Researcher: What is the target, and where does the binder sit?

Modeller: It is RusA, a prophage-encoded Holliday junction resolvase from Xanthomonadales. The binder, a nanobody, lies along a strand near its N-terminus, beside a helix and loops. All structures and binding outcomes here are computed predictions, not measurements.

Researcher: The target sequence is: MEGATLVASIHLPLEPVPASRPRVTTYGTYYQKTYTAWMAKAKKLLGAGNLTFHAKTPLFVVVESVSTKARTSKLTYPRYDVDNSAKAVLDIVTKVTGWWHDDDQIILLTSSKRFAAKGEAAHSNVHIYRCD

The starting nanobody, numbered sequentially rather than by an antibody scheme, is: QVQLQESGGGLVQAGGSLRLSCAASGSISSLKATGWYRQAPGKEREFVAGIFSYGSPVYADSVKGRFTISRDNDTVYLQMNSLKPEDTAVYYCAAALNYALVRESAMDYWGQGTQVTVSS

Folding the sequences together gives this model.
């Protein structure tokens, strides 16, 4: 990354799940169960590690989503929206683990999706760069 | 619990190659990531390269294209090619119980280090 220094890398060995919008009712706010289950698994895998960044340093973030292709699928790329898969991962980093206070420090976000290669497990990677 | 032993350091001329090894022993099934860090005299320790248990490598920009990290069972290797005098440092192996690399606070176990000296 030109003009930036890699400061953290995170690997989530889970099938990517796109973020879902909450459903708001008179009885409360609800999220889809698939998304909440994914968030719980991701939190357990990442733990409560203390990865905090200096509040005034702008960040570049790269999210890479690698999804399983069904054996019978004729698709050439995963069908979910690539911004929703990035949001799911950023939600974990920002809101679940507490590793940074607010993602407003992210001045550049790159998100990609692809199918796993033969022998490659599904996962997400997050690479966090400090702008110099 | 987990012990890390570095080997393979030494003196080499600029442009040369070295291969570092990090052998892990103990409760190694719990390790999710292994990385190499280096500290030159008078400088902060910095990340060099790392690999997650699924074999996904991560490199610092300063070594990308010159260094290759790989894993074979309980041993992680760092192949260092096209070495430069600025690569001179003590190289430390570190391992993490979580799927995180780069930030030193993410690493749970550290080796004692091996000296790499690159002469011009």
């Amino acid at each position: 990354m030109e003009g930036a220094t890699l400061v953290a890398s995170i690997h989530l060995p889970l099938e990517p799940v796109p973020a879902s919008r909450p459903r708001v009712t008179t009885y409360g706010t609800y999220y889809q169960k698939t998304y909440t289950a994914w968030m719980a698994k991701a939190k357990k895998l990442l733990g409560a590690g203390n990865l905090t960044f200096h509040a005034k340093t702008p960040l570049f973030v790269v999210v890479e989503s690698v999804s399983t292709k069904a054996r019978t699928s004729k698709l050439t790329y995963p069908r979910y929206d690539v911004d929703n898969s990035a949001k799911a991962v950023l939600d974990i980093v920002t809101k679940v683990t507490g590793w940074w206070h607010d993602d407003d420090q992210i001045i550049l976000l790159t998100s990609s999706k692809r199918f796993a290669a033969k022998g490659e497990a599904a996962h997400s990677n997050v690479h966090i760069y400090r702008c110099d | 619990q987990v012990q890390l032993q570095e080997s393979g350091g030494g003196l080499v001329q600029a442009g040369g190659s070295l291969r570092l090894s990090c052998a892990a022993s103990g409760s190694i099934s719990s390790l999710k990531a292994t990385g190499w860090y280096r500290q030159a005299p008078g400088k902060e320790r910095e990340f060099v390269a790392g690999i997650f248990s699924y074999g996904s490598p991560v490199y610092a920009d300063s070594v990308k294209g010159r260094f290759t990290i790989s894993r074979d069972n309980d041993t992680v290797y760092l192949q260092m090619n096209s070495l430069k005098p600025e690569d001179t440092a003590v190289y430390y192996c570190a391992a993490a119980l979580n799927y995180a690399l780069v930030r030193e606070s993410a690493m749970d176990y550290w080796g004692q280090g091996t000296q790499v000296t690159v002469s011009s």

Round one puts threonine in place of Val58, which rests against target Ser9 from CDR2, and phenylalanine in place of Leu101, whose CDR3 backbone hydrogen-bonds to that serine's backbone. What happens?

Modeller: Predicted binding is greatly reduced, and no reliable pose emerges. Either substitution could be responsible.

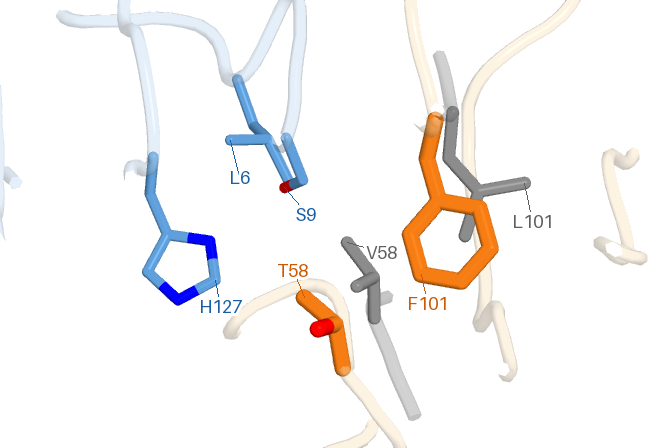
Threonine in place of Val58 and phenylalanine in place of Leu101 near target Leu6, Ser9 and His127, with old side chains gray, new ones orange and target residues blue. The close-ups each come from a single predicted structure, whose polar contacts are dashed; the text goes by what most predictions agree on, which may be fewer bonds.

Researcher: What about glutamate in place of CDR2's Ser56, which grazes target His11 and Asn125?

Modeller: Predicted affinity is lower. The glutamate hydrogen-bonds to Asn125 and binder Arg103 gains contact with target Ala8, but repulsion from nearby target Glu64 may outweigh both.

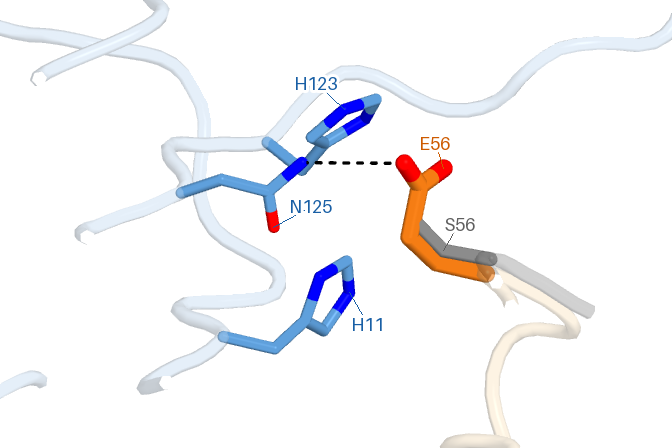
Glutamate in place of Ser56, with target His11, His123 and Asn125.

Researcher: And tryptophan in place of Tyr54, a CDR2 contact for target Pro13, plus tyrosine in place of the backbone-paired Leu101?

Modeller: They are predicted to weaken binding sharply. The binder's placement becomes uncertain; added bulk at either position might be the cause.

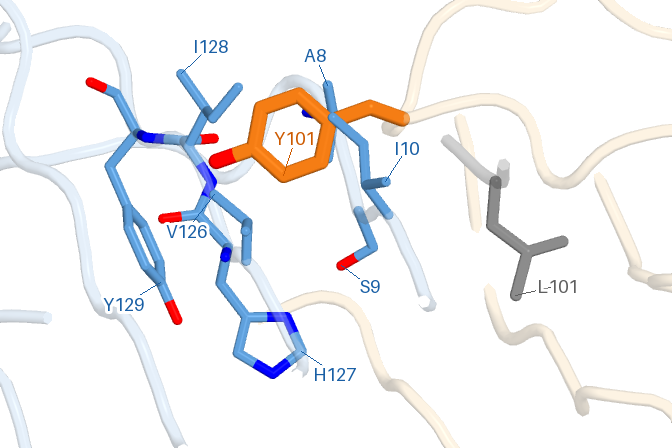
Tyrosine in place of Leu101, overlaid on the earlier pose, near target Ser9, His127 and Tyr129.

Researcher: In CDR3, Arg103 pairs backbones with target Val7, contacts Leu51 and Phe53, and hydrogen-bonds to Thr52's backbone. Binder Ser105 skims target Asn50 and Leu51. How do leucine in place of Arg103 and alanine in place of Ser105 fare?

Modeller: Predicted binding is improved, making this the current lead. Leu103 keeps the Val7 bond and settles against target Ala8, Thr52 and Trp99, while Ala105 makes no lasting contact. Binder Asn98 now touches target Leu46 and hydrogen-bonds to its backbone. Leucine plausibly suits this largely nonpolar patch, though the two substitutions cannot be separated.

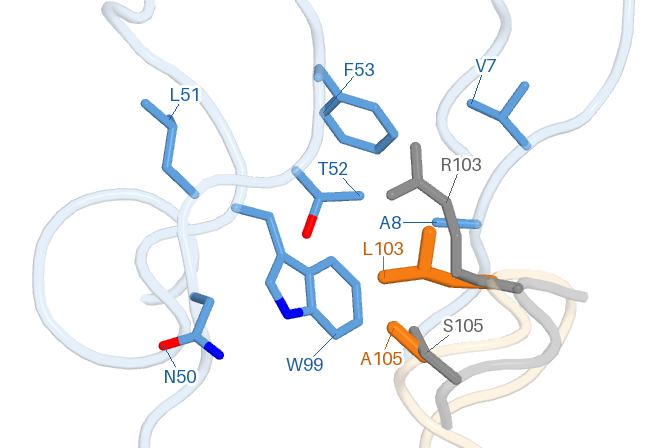
Leucine in place of Arg103 and alanine in place of Ser105, with target Val7, Leu51, Thr52 and Trp99.

Researcher: CDR2's Phe52 lies across target Ser9, Ile10 and His11. What does glutamine in its place do?

Modeller: Predicted affinity is far lower, with no dependable pose. A flexible polar side chain probably cannot replace the ring's broad contact with the strand.

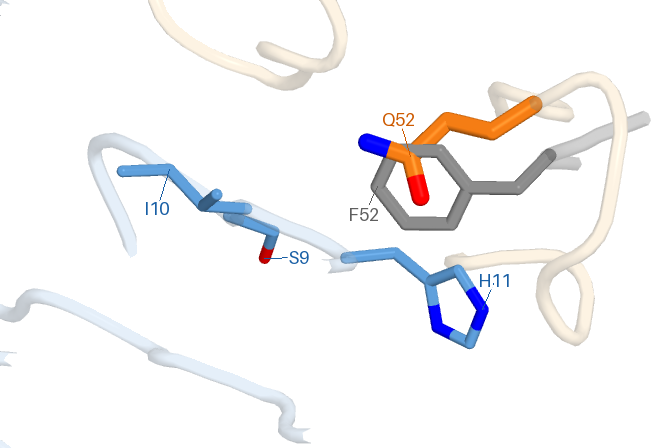
Glutamine in place of Phe52, with target Ser9, Ile10 and His11.

Researcher: And lysine in place of Val58, which now only brushes target Leu6, Ser9 and His127?

Modeller: That is predicted to weaken binding severely, leaving the complex poorly defined. A long, charged side chain may be hard to accommodate there.

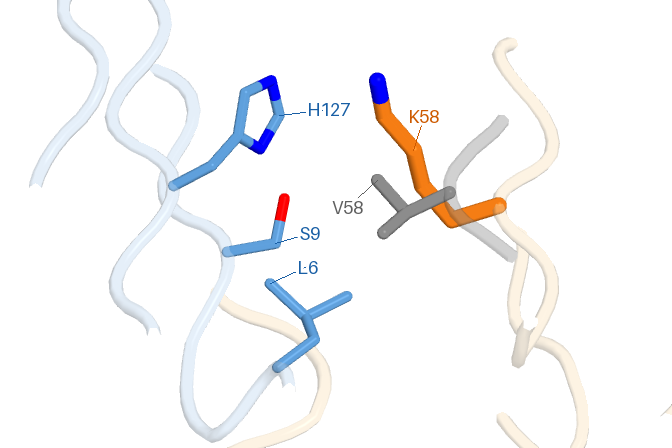
Lysine in place of Val58, with target Leu6, Ser9 and His127.

Researcher: What about isoleucine in place of Val58, beside the same residues?

Modeller: Predicted binding is reduced. The same light contacts remain, so they do not explain the decline.

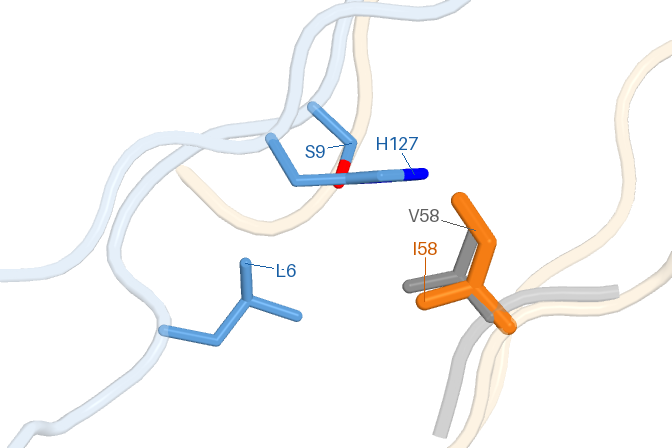
Isoleucine in place of Val58, with target Leu6, Ser9 and His127.

Researcher: CDR3's Val102 sits against target Leu6, Val7 and Ala8. How does isoleucine in its place compare?

Modeller: Predicted affinity is much lower, and no convincing pose remains. Isoleucine adds only one carbon, which suggests a tight fit.

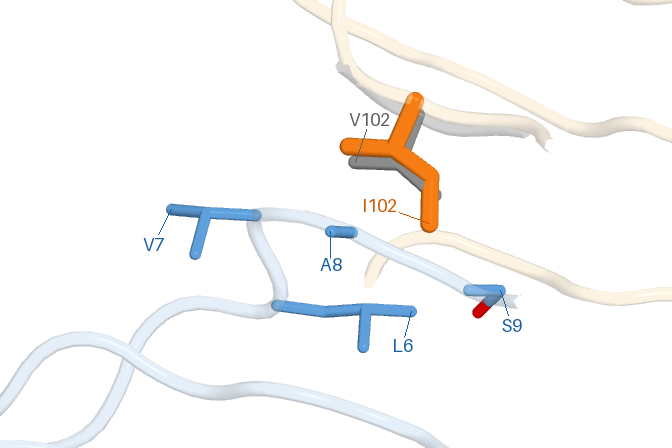
Isoleucine in place of Val102, with target Leu6, Val7 and Ala8.

Researcher: And alanine in place of Leu101, the backbone partner of target Ser9?

Modeller: Predicted binding is sharply reduced, and the binder cannot be placed reliably. Alanine could form the same bond, so leucine's side chain may matter for another reason, perhaps supporting the loop's shape.

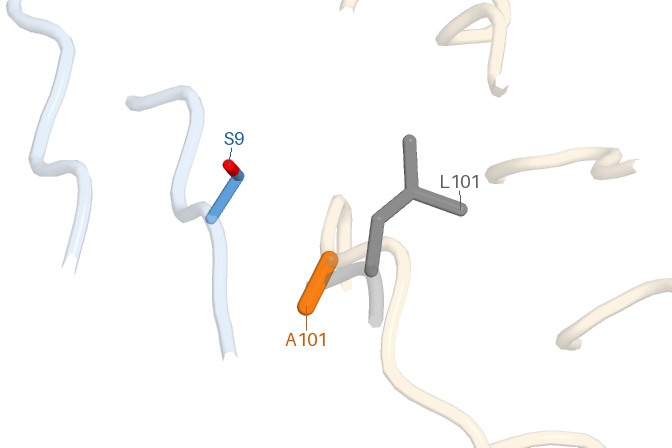
Alanine in place of Leu101, with target Ser9.

Researcher: Round ten puts threonine in place of Asn98, which engages target Leu46, and leucine in place of Tyr99. That CDR3 tyrosine touches target His11, Pro13 and Leu45, pairing backbones with His11. What follows?

Modeller: The pair is predicted to weaken binding. Leu99 keeps those contacts, and Thr98 still touches Leu46 but loses the hydrogen bond. That loss or the missing aromatic ring could be the cost.

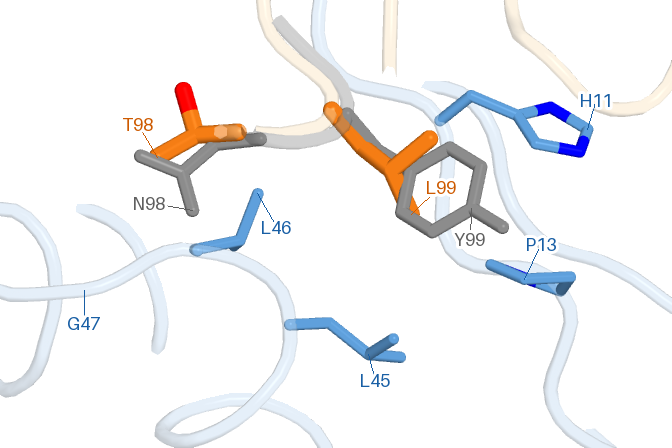
Threonine in place of Asn98 and leucine in place of Tyr99, with target His11, Pro13, Leu45 and Leu46.

Researcher: What about valine in place of Ala100, where CDR3 meets target Trp99?

Modeller: Predicted affinity is higher, and the substitution joins the current lead. Valine still meets Trp99, and binder Tyr99 gains a backbone hydrogen bond with target Leu45. The larger nonpolar group probably fills the space better and steadies the loop against the helix.

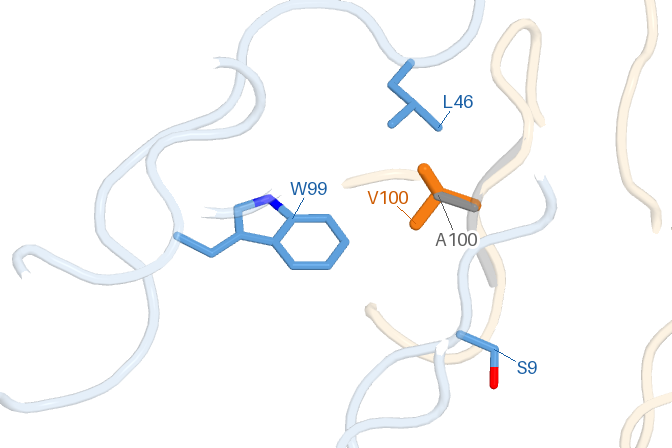
Valine in place of Ala100, with target Ser9, Leu46 and Trp99.

Researcher: In this lead, binder Ser56 has no persistent target contact. What does glutamate in its place do here?

Modeller: Predicted binding is greatly reduced. Glutamate merely grazes target Asn125, while binder Leu103 trades target Thr52 for Leu51. A charge without a good partner may be unfavorable.

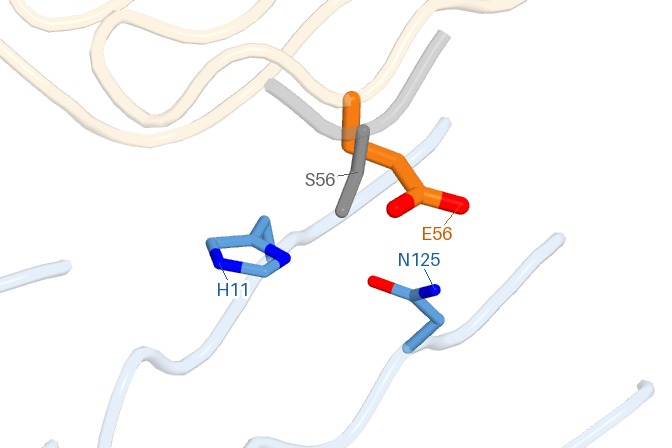
Glutamate in place of Ser56, with target His11 and Asn125.

Researcher: And leucine in place of Phe52, which still covers target Ser9 through His11?

Modeller: It is predicted to weaken binding greatly, with no trustworthy pose. Taken with glutamine, this suggests that the ring's size and flatness matter beyond being nonpolar.

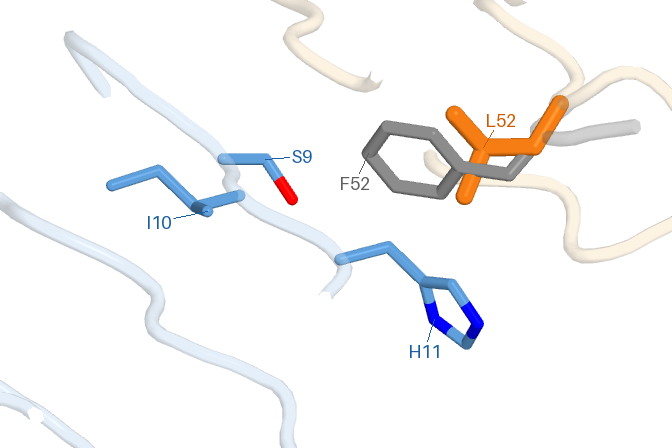
Leucine in place of Phe52, with target Ser9, Ile10 and His11.

Researcher: How about isoleucine in place of CDR2's Tyr59, which skims target Leu6, with arginine in place of Val102, against target Leu6 through Ala8?

Modeller: Predicted affinity is far lower, and the arrangement is unresolved. Arginine seems poorly suited to that nonpolar stretch, although losing Tyr59 may contribute.

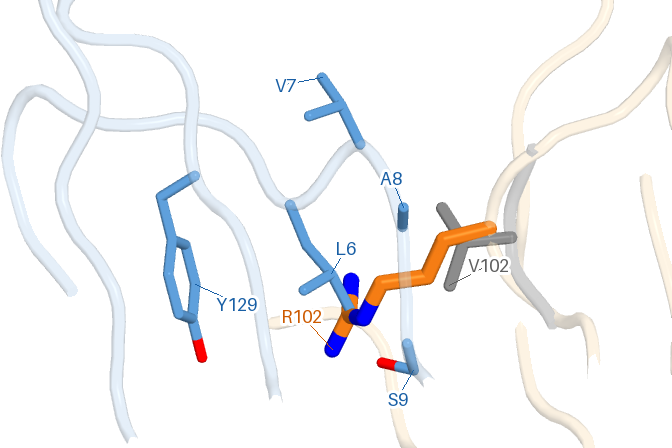
Arginine in place of Val102, overlaid on the earlier pose, near target Leu6, Val7, Ala8 and Tyr129.

Researcher: Binder Val100 and Leu103 both touch target Trp99, and the leucine also meets Thr52 and bonds to Val7. What of threonine in place of Val100 and tyrosine in place of Leu103?

Modeller: Predicted binding is much reduced. Thr100 retains Trp99 and Tyr103 keeps the Val7 bond, but its ring leaves Thr52 and Trp99 for target Leu51. Binder Tyr99 loses both its bond and packing with target Leu45. Added polarity, bulk or both probably unsettle the loop.

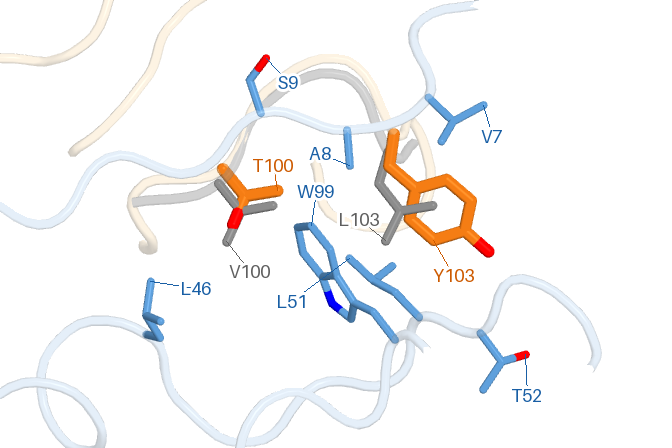
Threonine in place of Val100 and tyrosine in place of Leu103, with target Leu51, Thr52 and Trp99.

Researcher: And tyrosine in place of that same Leu103, with glutamine in place of the unengaged Ser56?

Modeller: Predicted affinity is lower than the current lead's. Gln56 hydrogen-bonds to target Asn125, but Tyr103 again moves to target Leu51, and binder Tyr99 loses its Leu45 bond. The repeated pattern suggests tyrosine fits poorly, though neither round isolates it.

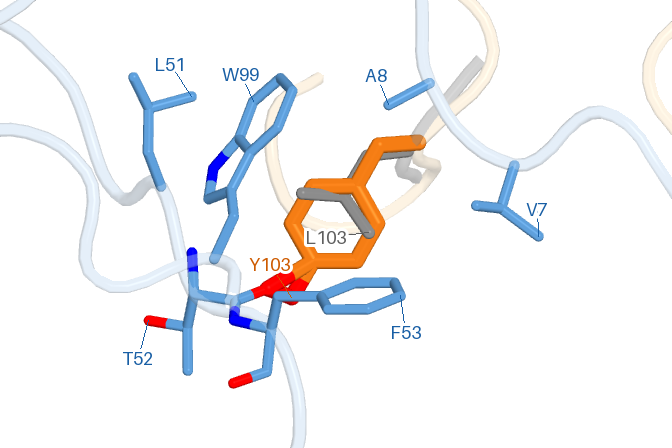
Tyrosine in place of Leu103, with target Val7, Leu51, Thr52 and Trp99.

Researcher: What about threonine in place of Tyr54, which now only brushes target His11?

Modeller: It is predicted to strengthen binding and is carried forward. Thr54 hydrogen-bonds to His11 and nestles against it and Pro13. Binder Val58 gains packing with target His127, while binder Phe52 loses target Ile10. The shorter side chain probably positions its hydroxyl better.

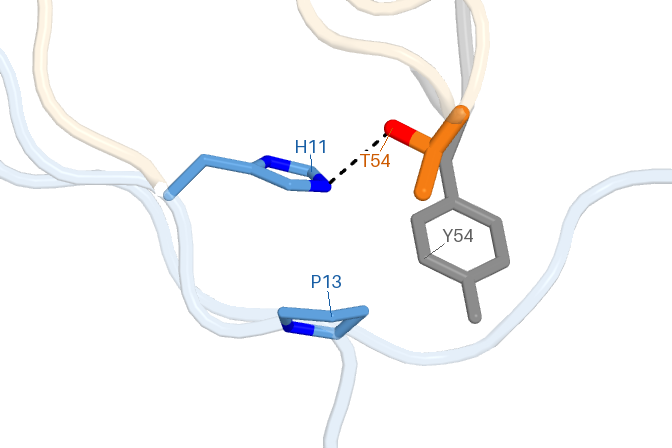
Threonine in place of Tyr54, with target His11 and Pro13.

Researcher: Which design is best overall?

Modeller: The one carrying Thr54, Val100, Leu103 and Ala105. Its predicted affinity is far higher than the starting design's, and its interface is modelled confidently. The framework also takes part, with Phe47 against target Leu6 and Asp61 hydrogen-bonded to the backbone of target Met1.

Its sequence is: QVQLQESGGGLVQAGGSLRLSCAASGSISSLKATGWYRQAPGKEREFVAGIFSTGSPVYADSVKGRFTISRDNDTVYLQMNSLKPEDTAVYYCAAALNYVLVLEAAMDYWGQGTQVTVSS

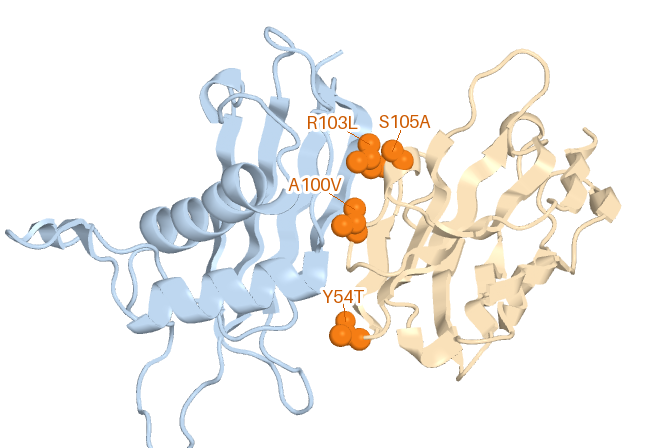
The final complex, with the target pale blue, the binder pale orange and side chains differing from the start as orange spheres.

Researcher: What does this target want from a binder?

Modeller: The predictions favor a CDR3 whose backbone at 99, 101 and 103 pairs with the target strand at His11, Ser9 and Val7. Its side chains should be nonpolar and closely sized: valine at 100 and leucine at 103 against target Trp99, with leucine at 101 and valine at 102. Binder Asn98 and Tyr99 are best kept together against the helix.

In CDR2, they favor phenylalanine at 52, a small hydrogen-bonding threonine at 54 and compact valine at 58. They disfavor glutamate at 56, lysine at 58, shrinking Leu101, losing the ring at 52, and probably tyrosine at 103. At 58 and 102, even one extra carbon is predicted to weaken binding.